Researcher: The target is an N-acetyltransferase: MNQMVNPYDALVSYQQALNDKLINPDVCKLHTDLTVLFEDFGEEFRFTYALTEDGIVKGIVLFVRADPINGINCFSIGYAVTEAFQNQGIAKEIIEKSIDELRNGFKDLLPQFYVEAIISINNEASKKIALKIISDSPKETIDEYSGSPAYQFVRLIN

The starting minibinder is: MLKETYLETKAKLEELLEEKNPMKRFAQAIRAFYKFFKAYDNDPDADEEEYEEWDAELAALWDEVITLN

Modeller: Every structure and binding outcome here is a computed prediction, not a measurement.

Researcher: Ala27Ile in the binder: keep or toss, binding-wise?

Modeller: Toss; predicted binding worsens. Ala27, on the binder's second helix, rests against target Phe45. With isoleucine the complex has no reliable modelled arrangement, so I can only infer that the branched side chain is too bulky here.

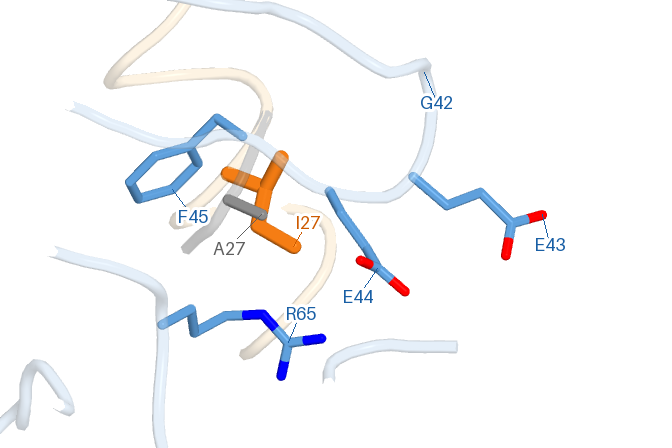
Ala27Ile, with the old side chain gray, the new one orange, and target residues including Glu44 and Phe45 blue. Only one of the repeated predictions is pictured each time, with dashes for its possible hydrogen bonds; the description keeps to bonds found in a majority of the models.

Researcher: Would Ile30Val make the binder better?

Modeller: Probably, yes. Isoleucine at this second-helix position touches target Phe45, Phe47 and Phe106. Valine keeps those partners and adds target Phe38, suggesting that a smaller hydrophobic group settles more easily into the aromatic patch. This mutant becomes the running best.

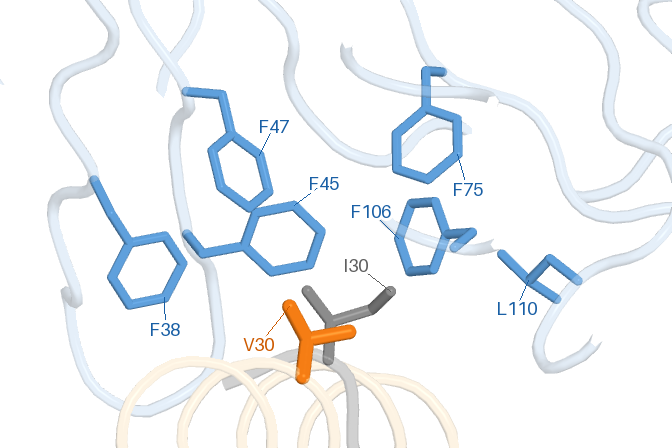
Ile30Val among target Phe38, Phe45, Phe47 and Phe106.

Researcher: Say what Phe33Tyr does to the interaction with the target.

Modeller: Nothing notable; the modelled interaction holds. Either ring leans from the second helix onto target Leu109, and the added hydroxyl finds no partner. Elsewhere, binder Gln28 gains contact with target Glu43 as binder Lys24 loses some. Phe33 stays.

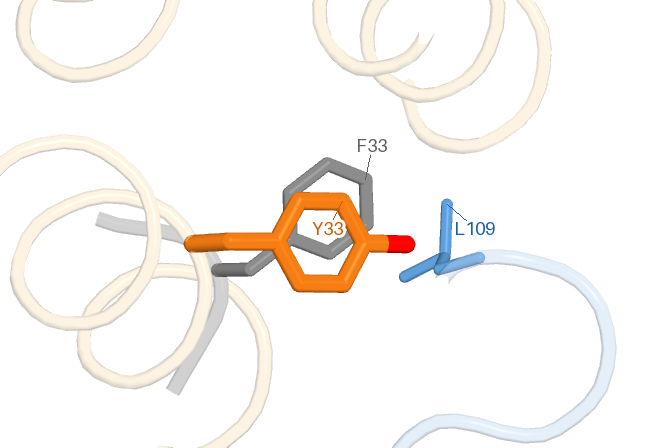
Phe33Tyr beside target Leu109.

Researcher: Evaluate Tyr34Val against the running best.

Modeller: It probably matches the reference. Tyr34, also on the second helix, hydrogen-bonds to target Asp26 and lies against target Phe38 and Phe47. Valine gives up the hydrogen bond but still meets both rings, which may be enough in this design. The mutation is not carried forward.

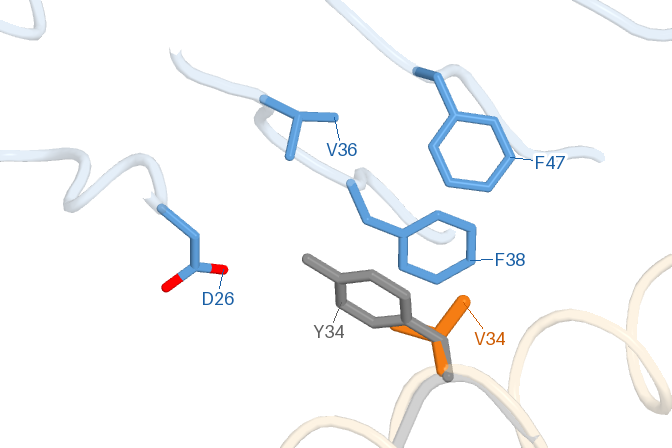
Tyr34Val with target Asp26, Phe38 and Phe47.

Researcher: Rate Gln28Leu as positive, negative, or null for affinity.

Modeller: Negative, by the prediction. The binder's second-helix Gln28 hydrogen-bonds to the backbone of Gly42 in a target loop. Leucine's side chain cannot do that and only grazes target Gly42 and Glu43, so it seems to sacrifice a polar contact for little packing. Glutamine stays.

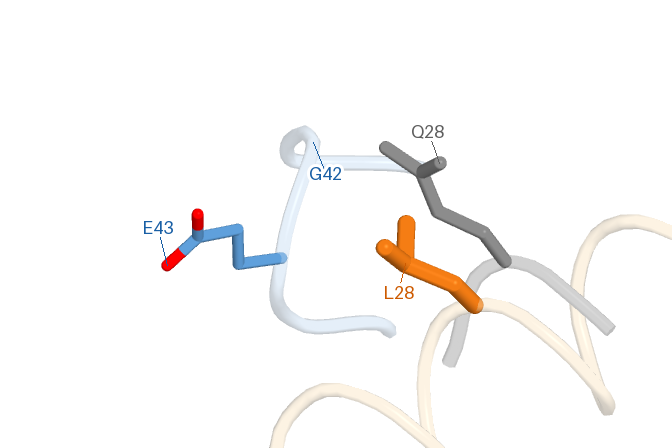
Gln28Leu near target Gly42 and Glu43.

Researcher: Explain what Phe33Met does to binding.

Modeller: It greatly enhances predicted binding. Methionine meets target Leu109 just as phenylalanine does, while binder Met23, Gln28 and Arg31 pick up target Pro68, Glu43 and Gly42, respectively. Perhaps a flexible chain lets the helix seat better than a rigid ring allows. Phe33Met joins Ile30Val in the running best.

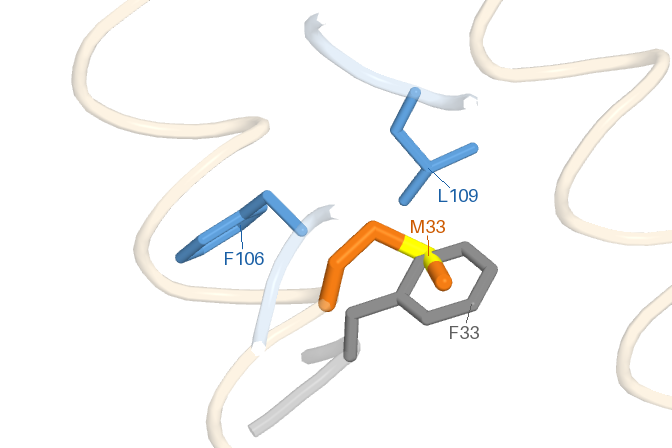
Phe33Met with target Phe106 and Leu109.

Researcher: Ala27Asn: keep or toss?

Modeller: Toss; binding is expected to worsen. In the running best, Ala27 sits against target Glu44 and Phe45. Asparagine also reaches target Glu43, but binder Lys24 loses its salt bridge to that residue, and binder Met23 leaves target Asp67 and Pro68. The larger side chain may disturb its neighbours' fit.

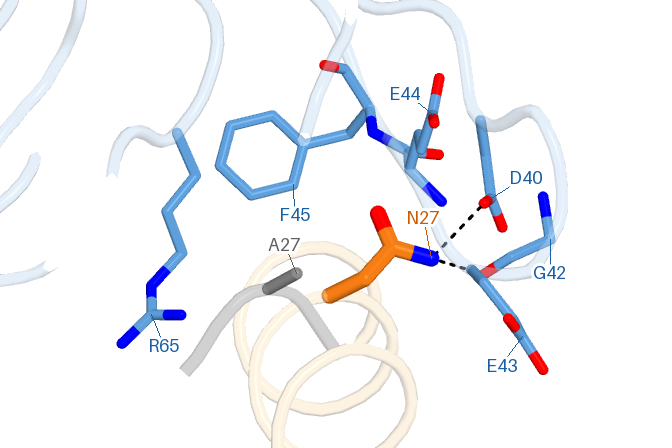
Ala27Asn beside target Glu43, Glu44 and Phe45.

Researcher: Would Ala27Leu make the binder better?

Modeller: Probably not; it looks far worse. Leucine adds target Glu43 and Arg65 to alanine's partners, yet binder Lys24 and Gln28 stop nestling against Glu43, and the Lys24 salt bridge breaks. The added contacts likely reflect crowding, with a greasy group among charged residues. Alanine stays.

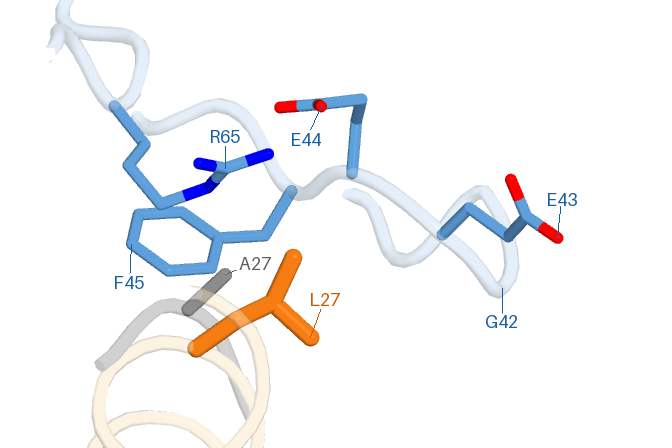
Ala27Leu with target Glu43, Glu44, Phe45 and Arg65.

Researcher: Say what Tyr34His does to the interaction.

Modeller: It loosens the predicted interaction sharply, so it is dropped. Tyrosine spans target Phe38 and Phe47, whereas histidine retains only Phe38. The salt bridge from binder Lys24 to target Glu43 also goes. A smaller, more polar ring seems a poor cover for this hydrophobic surface.

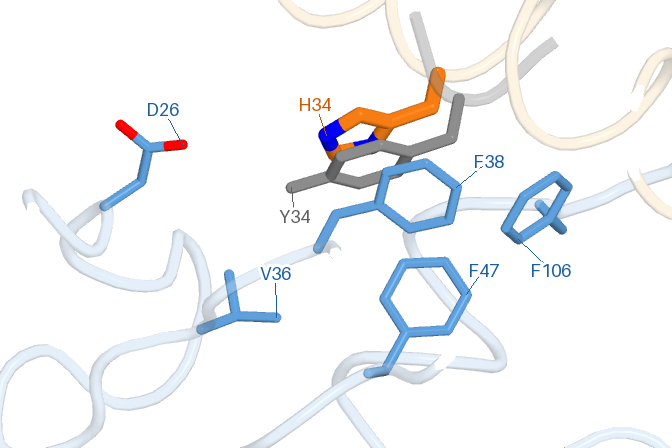
Tyr34His near target Phe38 and Phe47.

Researcher: How does Trp62Phe compare with the running best?

Modeller: It probably outperforms the reference, and it is carried forward. Trp62, on the binder's third helix, touches target Phe106, Leu109 and Leu110 and hydrogen-bonds to the Leu109 backbone. Phenylalanine keeps only the packing against Leu109, but the binder shifts. Its Asn21 now hydrogen-bonds to target Glu43 and its Phe26 reaches target Phe45, while its Met23 leaves target Arg65, Asp67 and Pro68. The local contacts do not explain the gain; the new seating might.

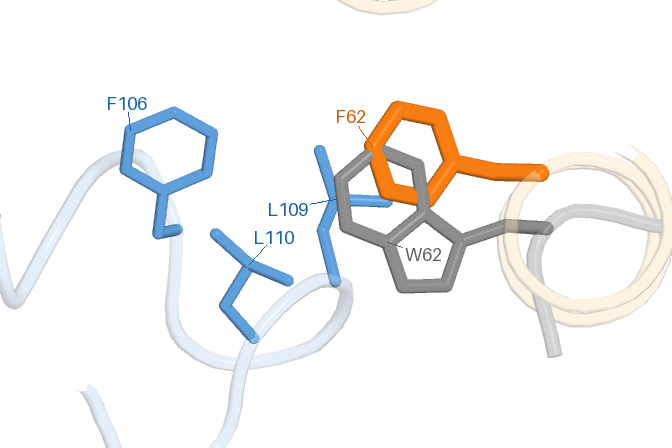
Trp62Phe with target Phe106, Leu109 and Leu110.

Researcher: Is Tyr34Phe positive, negative, or null for affinity?

Modeller: Negative is the expected result. Removing the hydroxyl removes the hydrogen bond to target Asp26. The ring keeps target Phe47 but trades Phe38 for Gly105 and Phe106. Since valine does without that bond in an earlier design, the ring's departure from Phe38 may be part of the cost. Tyrosine stays.

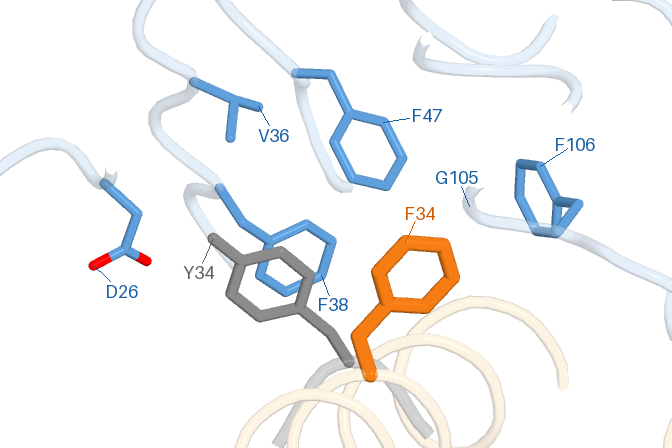
Tyr34Phe among target Asp26, Phe38, Phe47, Gly105 and Phe106.

Researcher: Explain what Lys3Glu+Tyr34Ile does to binding.

Modeller: It impairs predicted binding, and neither mutation is kept. Position 3, on the binder's first helix, has no lasting target contact with either charge. Ile34 still meets target Phe38 and Phe47 but lacks the hydrogen bond to Asp26, and binder Val30 loses target Phe47. That makes position 34 the likelier cause, though this mutant cannot separate the two.

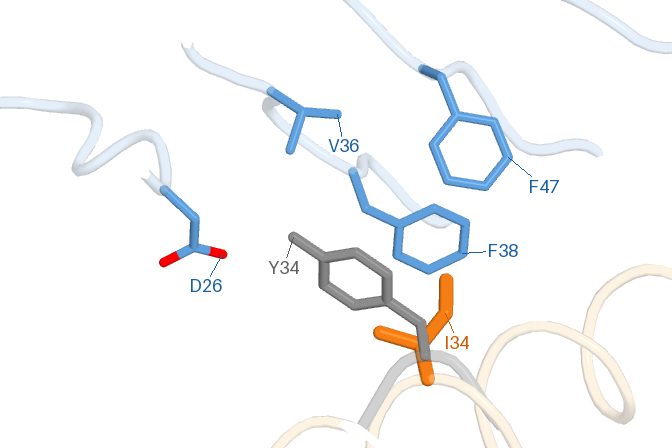
Tyr34Ile with target Asp26, Phe38 and Phe47.

Researcher: Lys38Asn: keep or toss, binding-wise?

Modeller: Toss; computed binding worsens greatly. Lys38, on the binder's second helix, lies along target Asp26 and forms a salt bridge with it. Asparagine, shorter and neutral, hardly reaches that residue. Contacts also rearrange around target Glu43, but the lost charge pair is the simplest explanation.

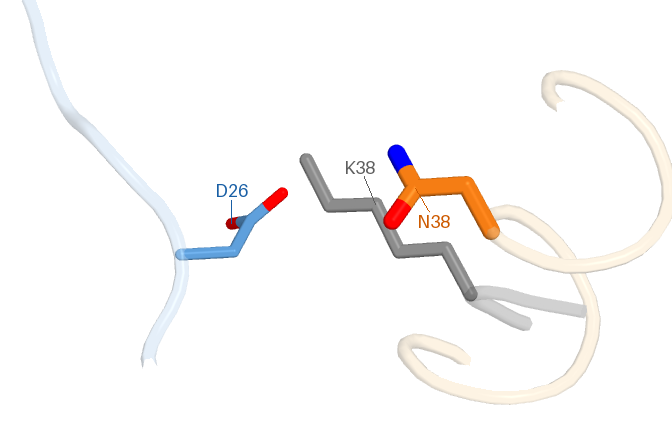
Lys38Asn beside target Asp26.

Researcher: Would Phe62Met make the binder better?

Modeller: Probably not; it looks much worse. Methionine keeps target Leu109 and adds Phe106, but the binder moves. Its Phe26 loses target Phe45 and Arg65, and its Asn21 loses the hydrogen bond to target Glu43. Phenylalanine may support a seating that neither bulkier tryptophan nor flexible methionine does, and it stays.

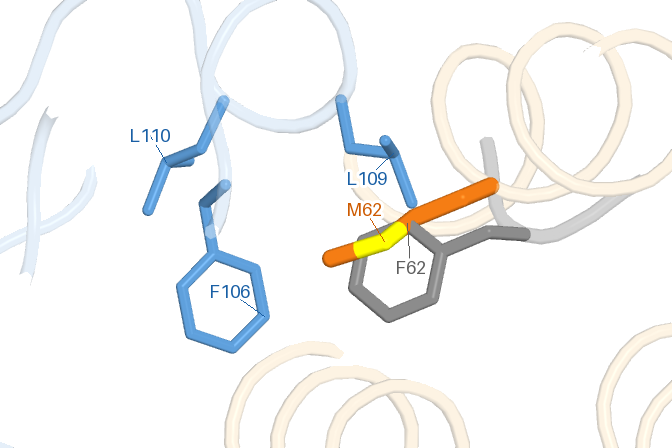
Phe62Met near target Phe106, Leu109 and Leu110.

Researcher: Say what Ala27Gln does to the interaction.

Modeller: It loosens the modelled interaction a great deal. Glutamine retains target Glu43 and Glu44, adds Phe45 and hydrogen-bonds to the Gly42 backbone. However, binder Asn21 and Gln28 lose hydrogen bonds to target Glu43 and Asp40, and binder Val30 leaves target Phe38. Extra bulk here again appears to cost the neighbours, so alanine remains.

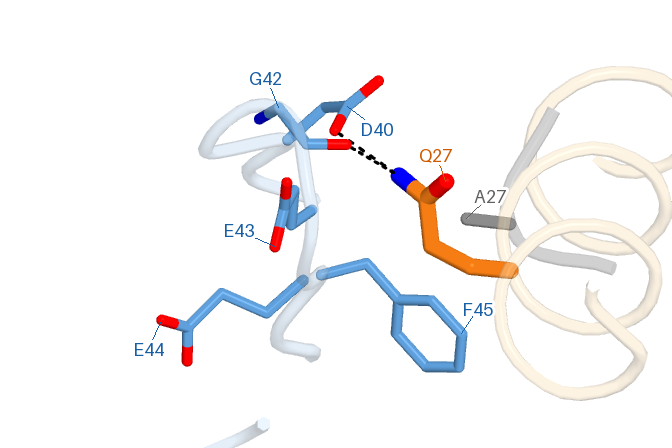
Ala27Gln with target Gly42, Glu43, Glu44 and Phe45.

Researcher: Evaluate Met23Arg+Arg31Ser against the running best.

Modeller: It probably outperforms the reference, and both second-helix mutations are kept. Met23 touches target Glu44, while Arg23 forms a salt bridge with target Asp67 and lies against target Arg65 despite their like charges. Ser31 keeps Arg31's contact with target Phe38 but loses its salt bridge to Asp40. Binder Lys24 also regains its bridge to target Glu43. The new charge pairs may outweigh the lost one, but neither mutation can be credited alone.

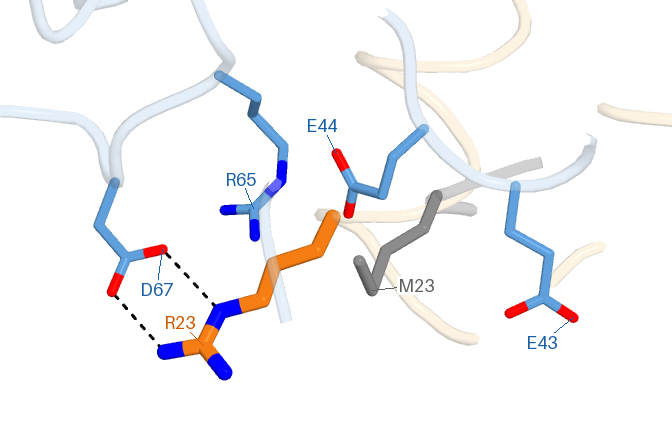
Met23Arg among target Glu43, Glu44, Arg65 and Asp67.

Researcher: Rate Ser31Ala as positive, negative, or null for affinity.

Modeller: Null, going by the prediction. Both small side chains touch target Phe38, which suggests the serine hydroxyl contributes little. Ser31 stays.

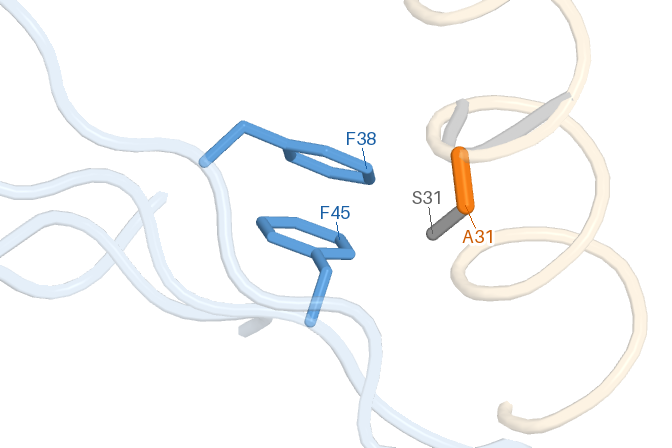
Ser31Ala beside target Phe38 and Phe45.

Researcher: Which design is best overall?

Modeller: The one with Met23Arg+Ile30Val+Arg31Ser+Phe33Met+Trp62Phe. It is predicted to bind far better than the start, with a confidently modelled interface.

Its sequence is: MLKETYLETKAKLEELLEEKNPRKRFAQAVSAMYKFFKAYDNDPDADEEEYEEWDAELAALFDEVITLN

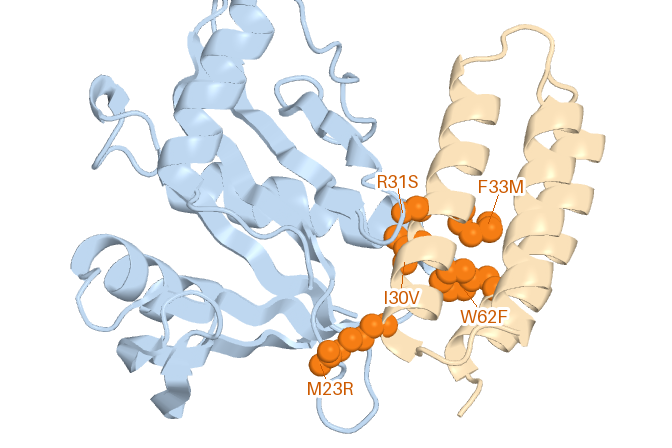
The whole final complex, with the target pale blue, the binder pale orange and the side chains that differ from the start as orange spheres.

Researcher: What does this target want from a binder?

Modeller: The predictions favor a closely fitted hydrophobic face, mostly on the second helix. Binder Val30 and Tyr34 cover the target's Phe38, Phe45, Phe47 and Phe106, while binder Phe26, Met33, Phe37 and Phe62 gather around target Leu109 and Leu110. Among the residues compared, the preferences are compact valine at 30, flexible methionine at 33 and phenylalanine at 62. Tyrosine is the safest choice at 34, although valine matches it in an earlier design, and either serine or alanine serves at 31.

Around that face, they favor complementary polar groups. Binder Arg23, Lys24, Lys35 and Lys38 pair with target Asp67, Glu43, Asp40 and Asp26, respectively, and binder Asp41 pairs with target Lys29. Of these, Lys38 has the most direct support. Binder Gln28 supplies a hydrogen bond to the target's loop backbone.

They disfavor enlarging the binder's Ala27, as well as leucine at 28, histidine or phenylalanine at 34, asparagine at 38 and methionine at 62. A side chain that touches more of the target can still lower predicted affinity, so judge each mutation by what happens across the whole interface.